The target is a bacterial cytotoxin, possibly a single domain of it: MRMARTKLFKKDYKELPKTVQGKFKKKIVLFIGDIKHPSLRVKKMKGNTGVWEASVDMFYRFTFEIHPDHYILRRIGPHDRVLRNP

The starting nanobody, numbered sequentially along the chain, is: QVQLQESGGGLVQAGGSLRLSCAASGITISKYTAAWYRQTPGKQRERIAIIIADWFTYYVDSVKGRFTISRDDAKNTMYLQMNSLIPEDTAVYYCNLFRNIRGNYPEFWGRGTQVTVSS

Backbone model:
């Protein structure tokens, strides 16, 4: 599977609480198996062509791009921060 | 023709270790998500380890800390290092490659290798 991370994603991820990092690991396994899984709450972001978001939990989200043969993980963090800077 | 062939299974005493290998032909493993599953009689096949790209691994709780998934892209082979084995690890172990992009889900399985852990 081809899945890339931006420099900002790597930085965002390191700043997460360890518990949220653990939740993300479980969500990314669901994501790779079925992007339409209900708990992911995948949706396309308005105002940003080609950028999508998914849930880590009630408070944390991550953003990504869908390309023909891979995904790019862009940002991860609190919902408001991810919305301001997707 | 894609083929996945597991090896390294067998009988081992509790507390021992095994390394399973899965050699791939007709497919390039670095283009896929790689996983190990296991199955005991009468139960559904369970994914126990997964490696996504070259930076993410995940394990079910029952094997975390004892098992390590890895791959060698140059040898087109993936591995499962199994340490501190217990009788509950007795199962047929399968390697799996899959891809999930834009509704395209190619998936390939090995034929399995038996691991038996005696007390």
């Amino acid at each position: 599977m081809r899945m890339a991370r931006t420099k900002l994603f790597k930085k965002d991820y390191k700043e997460l609480p360890k518990t949220v990092q653990g939740k993300f690991k479980k969500k990314i396994v669901l994501f790779i198996g079925d992007i339409k899984h209900p708990s992911l709450r995948v949706k396309k972001m308005k105002g940003n062509t080609g950028v999508w978001e998914a849930s880590v939990d009630m408070f944390y989200r991550f953003t990504f791009e869908i390309h023909p043969d891979h995904y790019i993980l862009r940002r991860i963090g609190p919902h408001d921060r991810v919305l301001r800077n997707p | 023709q894609v083929q996945l062939q597991e090896s390294g299974g067998g009988l081992v005493q509790a507390g021992g270790s095994l390394r399973l290998s899965c050699a791939a032909s007709g497919i390039t493993i670095s283009k896929y998500t790689a996983a190990w599953y296991r199955q005991t009689p009468g139960k559904q096949r369970e994914r126990i380890a997964i490696i996504i790209a070259d930076w993410f691994t995940y394990y079910v709780d029952s094997v975390k800390g004892r098992f390590t998934i890895s791959r060698d892209d140059a040898k087109n082979t993936m591995y499962l290092q199994m340490n501190s084995l217990i009788p509950e690890d007795t199962a047929v172990y399968y390697c799996n490659l899959f891809r999930n992009i834009r509704g395209n889900y190619p998936e390939f399985w090995g034929r399995g290798t038996q691991v038996t852990v005696s007390s």

Every structure and effect on binding described here is a computed estimate, and none has been measured.

What does T33V/R102L, in CDR1 and CDR3, do to the starting design? It is predicted to stabilize the complex. Binder Thr33 only grazes the target, whereas the similarly shaped but nonpolar valine rests against target Arg2 and Ile32. Position 102 moves from target Pro68 to Ile66. Both new side chains plausibly suit these hydrophobic spots, though their contributions cannot be separated. The double mutant becomes the parent, on which the next step builds.

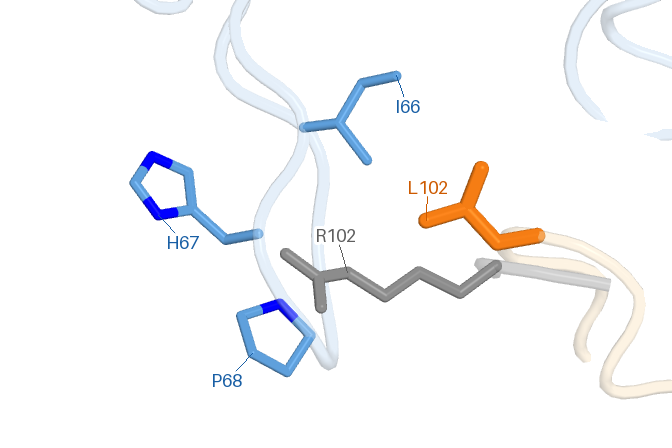
R102L near target Ile66, His67 and Pro68, with the old side chain gray, the new one orange and target residues blue. Only one of the repeated predictions is pictured each time, with dashes for its possible hydrogen bonds; a bond that most other predictions lack is treated as absent in the text.

How does F56V/I101L, in CDR2 and CDR3, compare? It scores below the parent and is dropped. Binder Phe56 spans Lys25, Ile28 and Val29 on a target helix, but valine reaches only Ile28. Leu101 trades target His70 for Pro68. Binder Ile50 and Ile52 gain helix contacts, apparently too little to compensate.

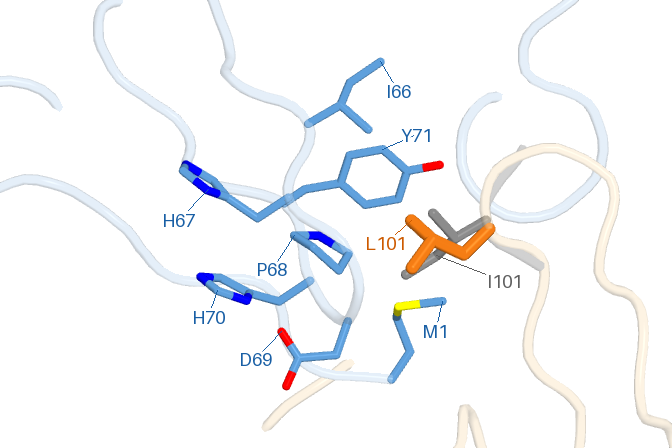
I101L beside target Pro68, Asp69, His70 and Tyr71.

What about Y105H in CDR3? Predicted affinity rises, and the mutation is kept. Neither tyrosine nor histidine touches the target consistently. Binder Leu102 adds a contact with target Pro68, so the effect may be indirect, through the shape of the loop.

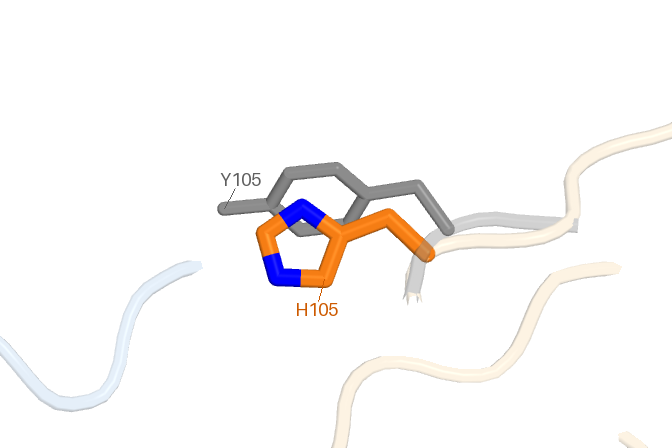
Y105H, with no target residue close enough to draw.

How does F56L/I101L fare? The calculation disfavors it, so the parent stays. Like valine, binder Leu56 retains only target Ile28, and Leu101 again loses target His70. Binder Ile52 gains helix contacts and Asn100 a hydrogen bond to the backbone of target Ile32. The aromatic ring may cover the helix better, but both replacements come with I101L, which could also be responsible.

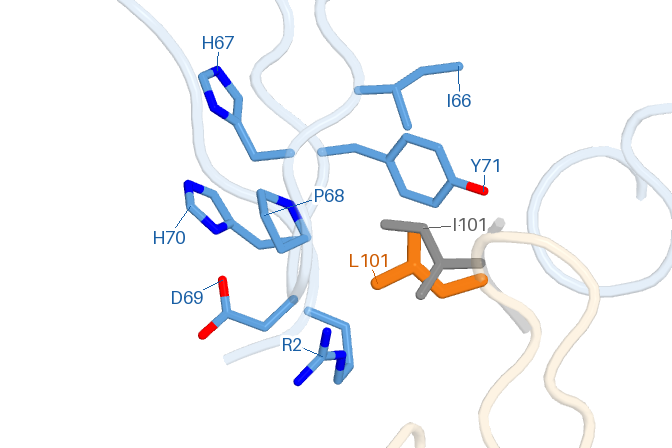
I101L near target Asp69, His70 and Tyr71.

What happens with K31Y in CDR1? The prediction is essentially unchanged, and lysine stays. It only brushes target Met1, while tyrosine lies against target Arg2. Aromatic rings can pair well with arginine, but this contact brings no evident benefit.

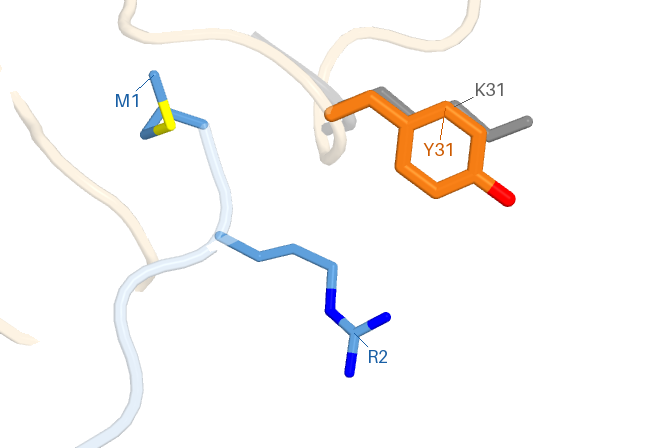
K31Y beside target Met1 and Arg2.

What does D54T do in CDR2? It is predicted to destabilize the complex and is discarded. Neither side chain has a persistent target contact, although binder Leu102 loses target Pro68. The contacts offer no clear explanation.

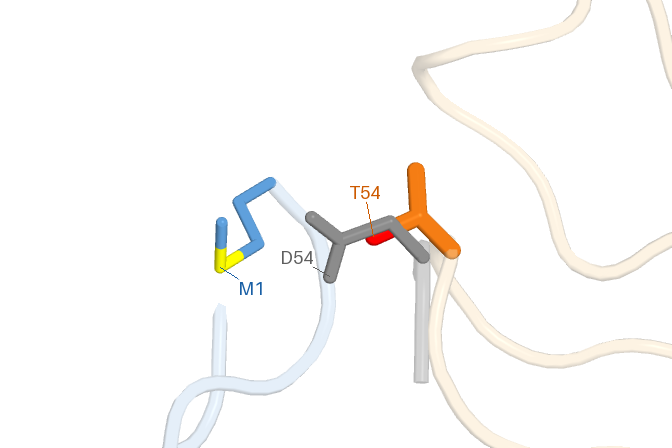
D54T near target Met1.

What is the effect of V33W in CDR1? It scores level with the parent, which keeps valine. Tryptophan extends beyond target Ile32 to Arg2 and Tyr71. Other contacts appear, including binder Arg71 with target Met1, while binder Leu102 loses target Pro68. There seems to be room for bulk here, but no reward.

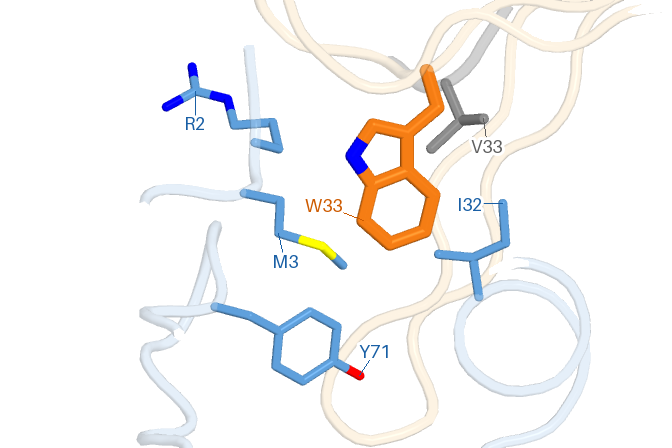
V33W among target Arg2, Met3, Ile32 and Tyr71.

How does Y32R/I50L, in CDR1 and CDR2, turn out? Predicted affinity falls, and the pair is set aside. Binder Arg32 reaches target Arg2, where tyrosine had no stable contact, and Leu50 sits more firmly on target Val29 and Ile32. However, the nanobody shifts, and CDR1 forms different backbone hydrogen bonds with the target's N-terminus. Binder Trp55 loses its bond to target Met3, and Phe56 leaves target Val29, which may outweigh the gains.

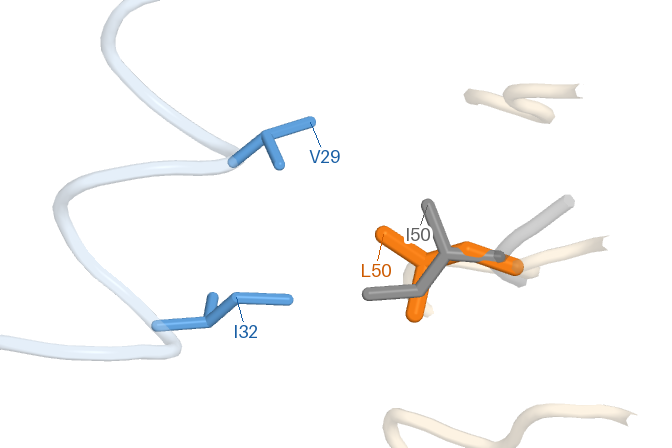
I50L beside target Val29 and Ile32.

What about I52T in CDR2? The calculation disfavors it, and isoleucine stays. Binder Ile52 nestles against target Met3 and Ile32, which the smaller, polar threonine hardly reaches. Binder Trp55 also loses target Leu73, and Tyr58 loses target Lys25. Despite a new bond from binder Asp54 to the target backbone, this nonpolar patch seems to need a hydrophobic partner.

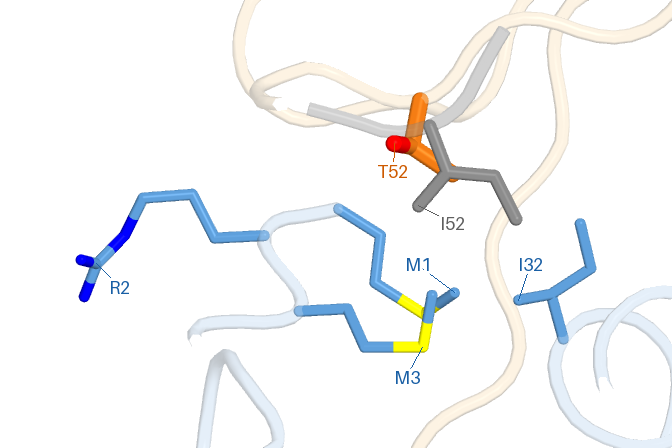
I52T near target Met1, Met3 and Ile32.

What does A53S do next door? It is predicted to stabilize the complex and joins the parent. Alanine makes only glancing contact, whereas serine hydrogen-bonds to the backbone of target Met3. A small hydroxyl group probably suits this exposed stretch of strand. Binder Ile50 also gains target Ile32, while Ser30 gives up a backbone bond to target Met1.

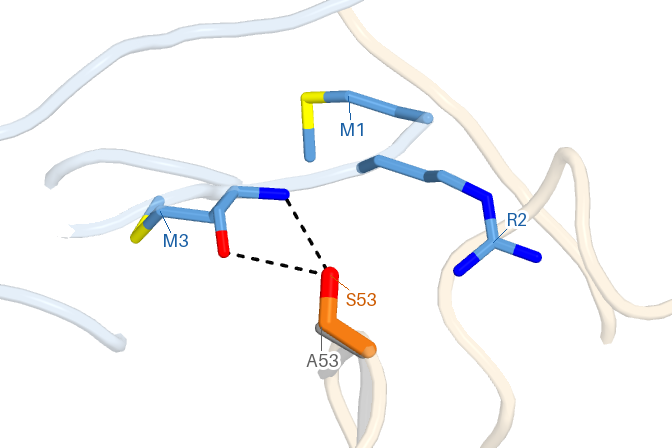
A53S beside target Met1, Arg2 and Met3.

How does S30E/Y58D, in CDR1 and CDR2, compare? It scores below the parent and is not kept. Binder position 30 stays marginal with either residue. Binder Tyr58 lies across target Lys25, Lys26 and Val29, while aspartate merely skims Val29. The lysines might seem to invite an acid, but covering their hydrocarbon stems may matter more, although this step does not isolate Y58D.

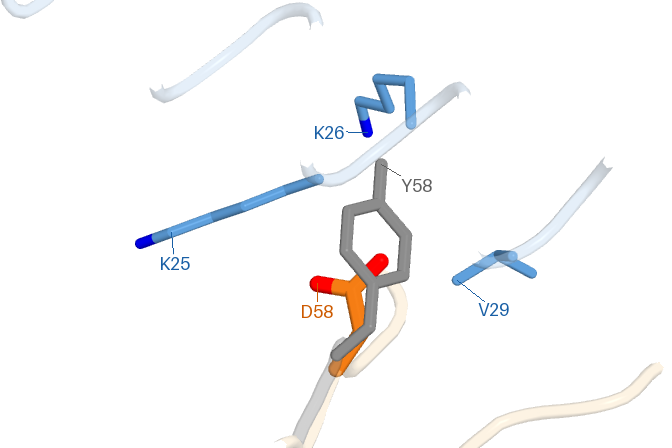
Y58D beside target Lys25, Lys26 and Val29.

What follows from N100D/L102Y in CDR3? Predicted affinity falls sharply, and both mutations are dropped. Binder Asp100 keeps the backbone bond to target Tyr71 but loses the bond to the backbone of target Gly33, plausibly because aspartate lacks asparagine's donor group. Binder Tyr102 holds target Ile66 but not Pro68, and Ile101 slips off that same Ile66. Either mutation could dominate.

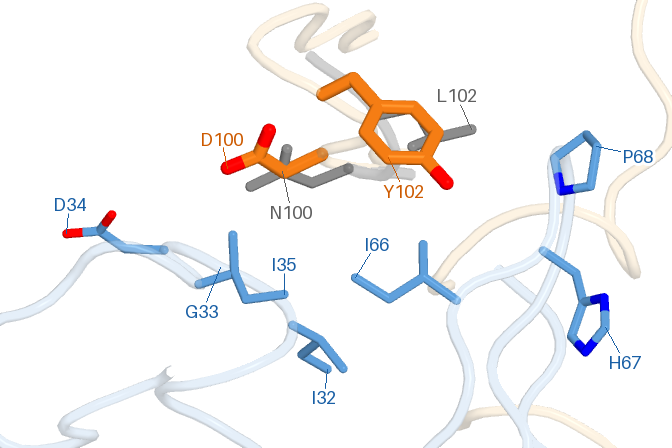
N100D/L102Y near target Gly33, Ile66 and Pro68.

What does Y32E/V33R do in CDR1? It is strongly disfavored by the calculation, so the parent stands. Binder position 32 still only grazes target Met1, and Arg33 keeps target Ile32 but loses Met1. In CDR3, Arg99 also leaves target Met1, and Asn100 loses both hydrogen bonds. Adding charges beside this nonpolar patch may unsettle the neighboring loop.

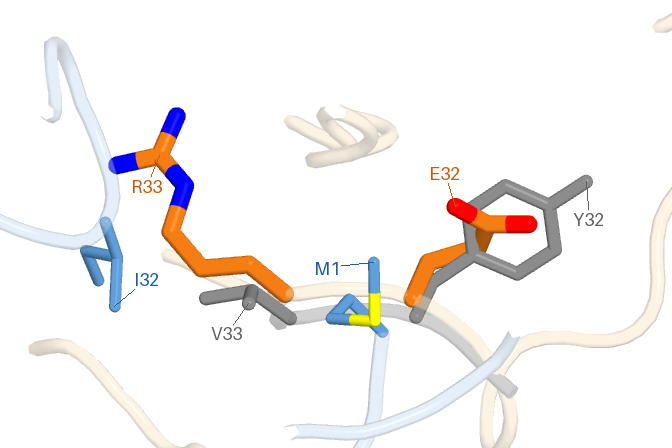
Y32E/V33R near target Met1 and Ile32.

How about P106R in CDR3? The calculation shows no real preference, and proline remains. Neither residue has a lasting target contact, which may explain the tolerance. Binder Ile101 picks up target Met1 to no clear effect.

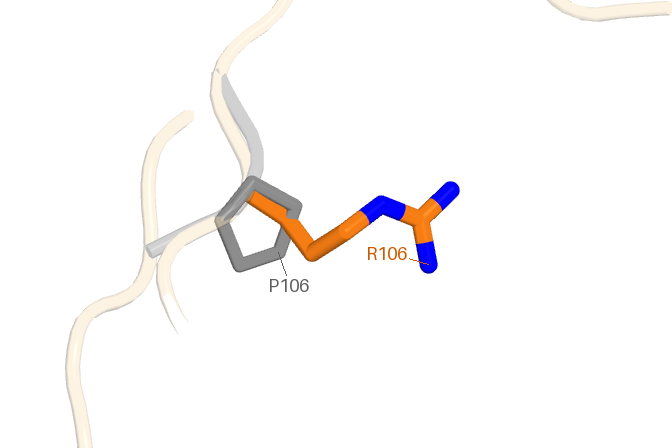
P106R, with no target residue near enough to show.

What does F98L change in CDR3? Predicted affinity holds about steady, and phenylalanine is retained. The ring leans on target Ile32, while leucine barely reaches it. That contact seems dispensable, perhaps because other binder residues also cover this isoleucine.

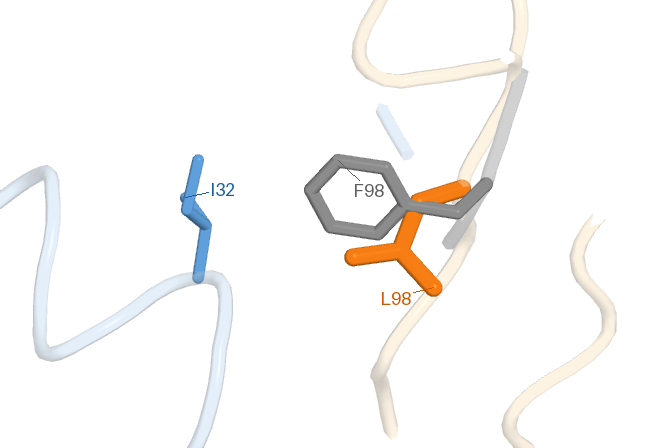
F98L beside target Ile32.

How does S53I fare in CDR2? It is predicted to destabilize the complex severely, so serine stays. Isoleucine touches target Met3 and Arg5 but cannot make serine's hydrogen bond. Binder Trp55 loses its own bond to target Met3, along with its packing against Met3 and Leu73. The branched side chain probably crowds the tryptophan out of place.

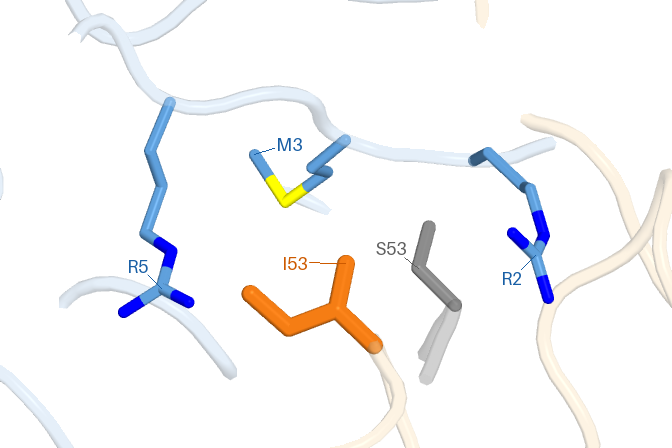
S53I beside target Arg2, Met3 and Arg5.

What about E107D in CDR3? It scores about the same as the parent and is not adopted. The charge is preserved, and neither acid engages the target consistently. Binder Ile101 again gains target Met1 without evident benefit.

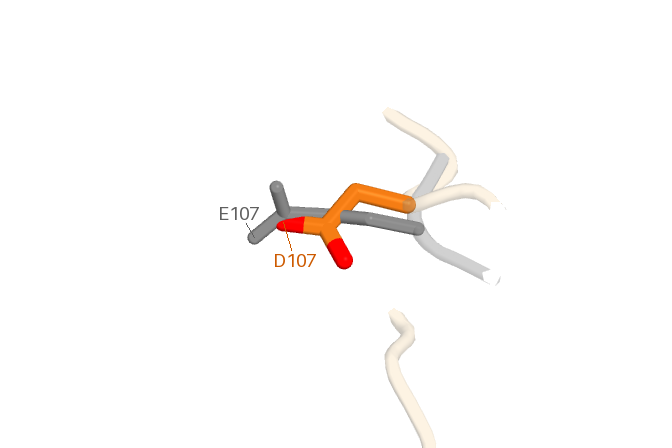
E107D, with no target residue within drawing range.

What is the effect of I101M in CDR3? The prediction hardly moves, and isoleucine stays. Methionine keeps target Asp69, His70 and Tyr71 and swaps Ile66 for Met1, though binder Asn100 loses its backbone bond to target Tyr71. A flexible hydrophobic chain seems an adequate substitute.

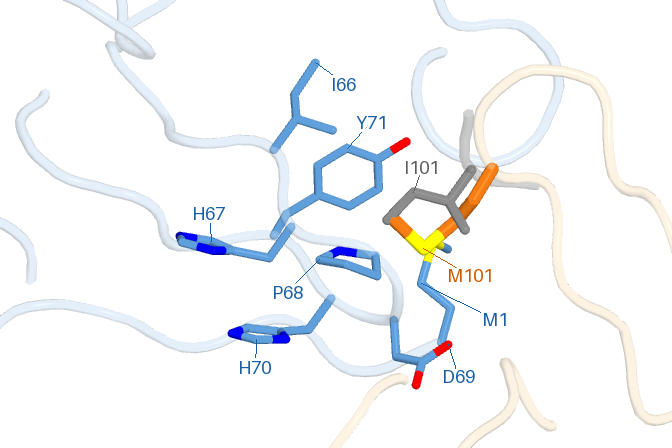
I101M among target Met1, Ile66, Asp69, His70 and Tyr71.

What happens with W55L in CDR2? It scores far below the parent and is rejected. Binder Trp55 hydrogen-bonds to the backbone of target Met3 and lies against Met3, Arg5 and Leu73. With leucine, the nanobody cannot be placed reliably on the target. Leucine has neither the broad ring nor its NH donor, suggesting that tryptophan anchors the interface.

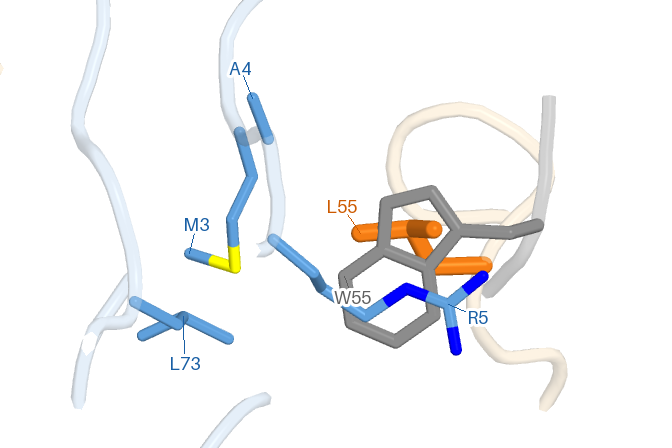
W55L near target Met3, Arg5 and Leu73.

The best design overall carries T33V/A53S/R102L/Y105H. It scores far above the start, and its interface is predicted with confidence.

Its sequence is: QVQLQESGGGLVQAGGSLRLSCAASGITISKYVAAWYRQTPGKQRERIAIIISDWFTYYVDSVKGRFTISRDDAKNTMYLQMNSLIPEDTAVYYCNLFRNILGNHPEFWGRGTQVTVSS

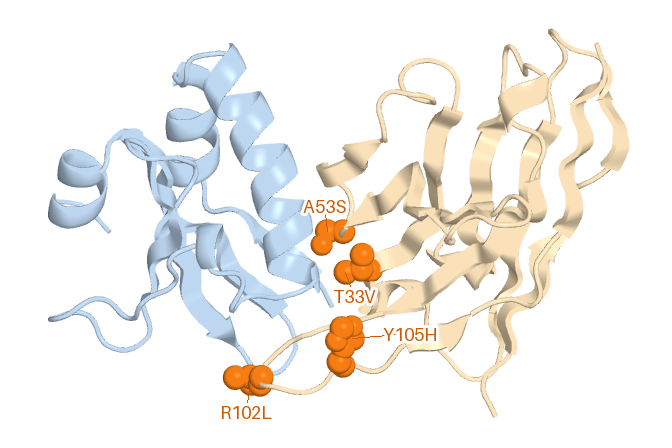
The final complex, with the target pale blue, the binder pale orange and the side chains that differ from the start as orange spheres.

The predictions favor a binder that combines hydrogen bonds to the target's backbone with hydrophobic cover. The clearest preferences lie in CDR2: tryptophan at 55 and a small serine at 53, both bonding to target Met3, and isoleucine at 52 against target Ile32. Binder position 33 accepts valine or tryptophan beside that same residue, and 101 accepts isoleucine or methionine along target Asp69 to Tyr71.

On evidence from paired mutations, the calculation also favors binder Phe56 and Tyr58 across the target helix, Asn100 bonding to target Gly33, and Leu102 on target Ile66 and Pro68. Binder His105 and Asp54 are preferred without steady contacts, while 31, 98, 106 and 107 tolerate the changes tried.

The predictions argue against shrinking binder residues 55, 56 and 58, putting bulk at 53 or polarity at 52, and charging 32 and 33 together. Extra contacts seem to be worth little when they displace the existing anchors.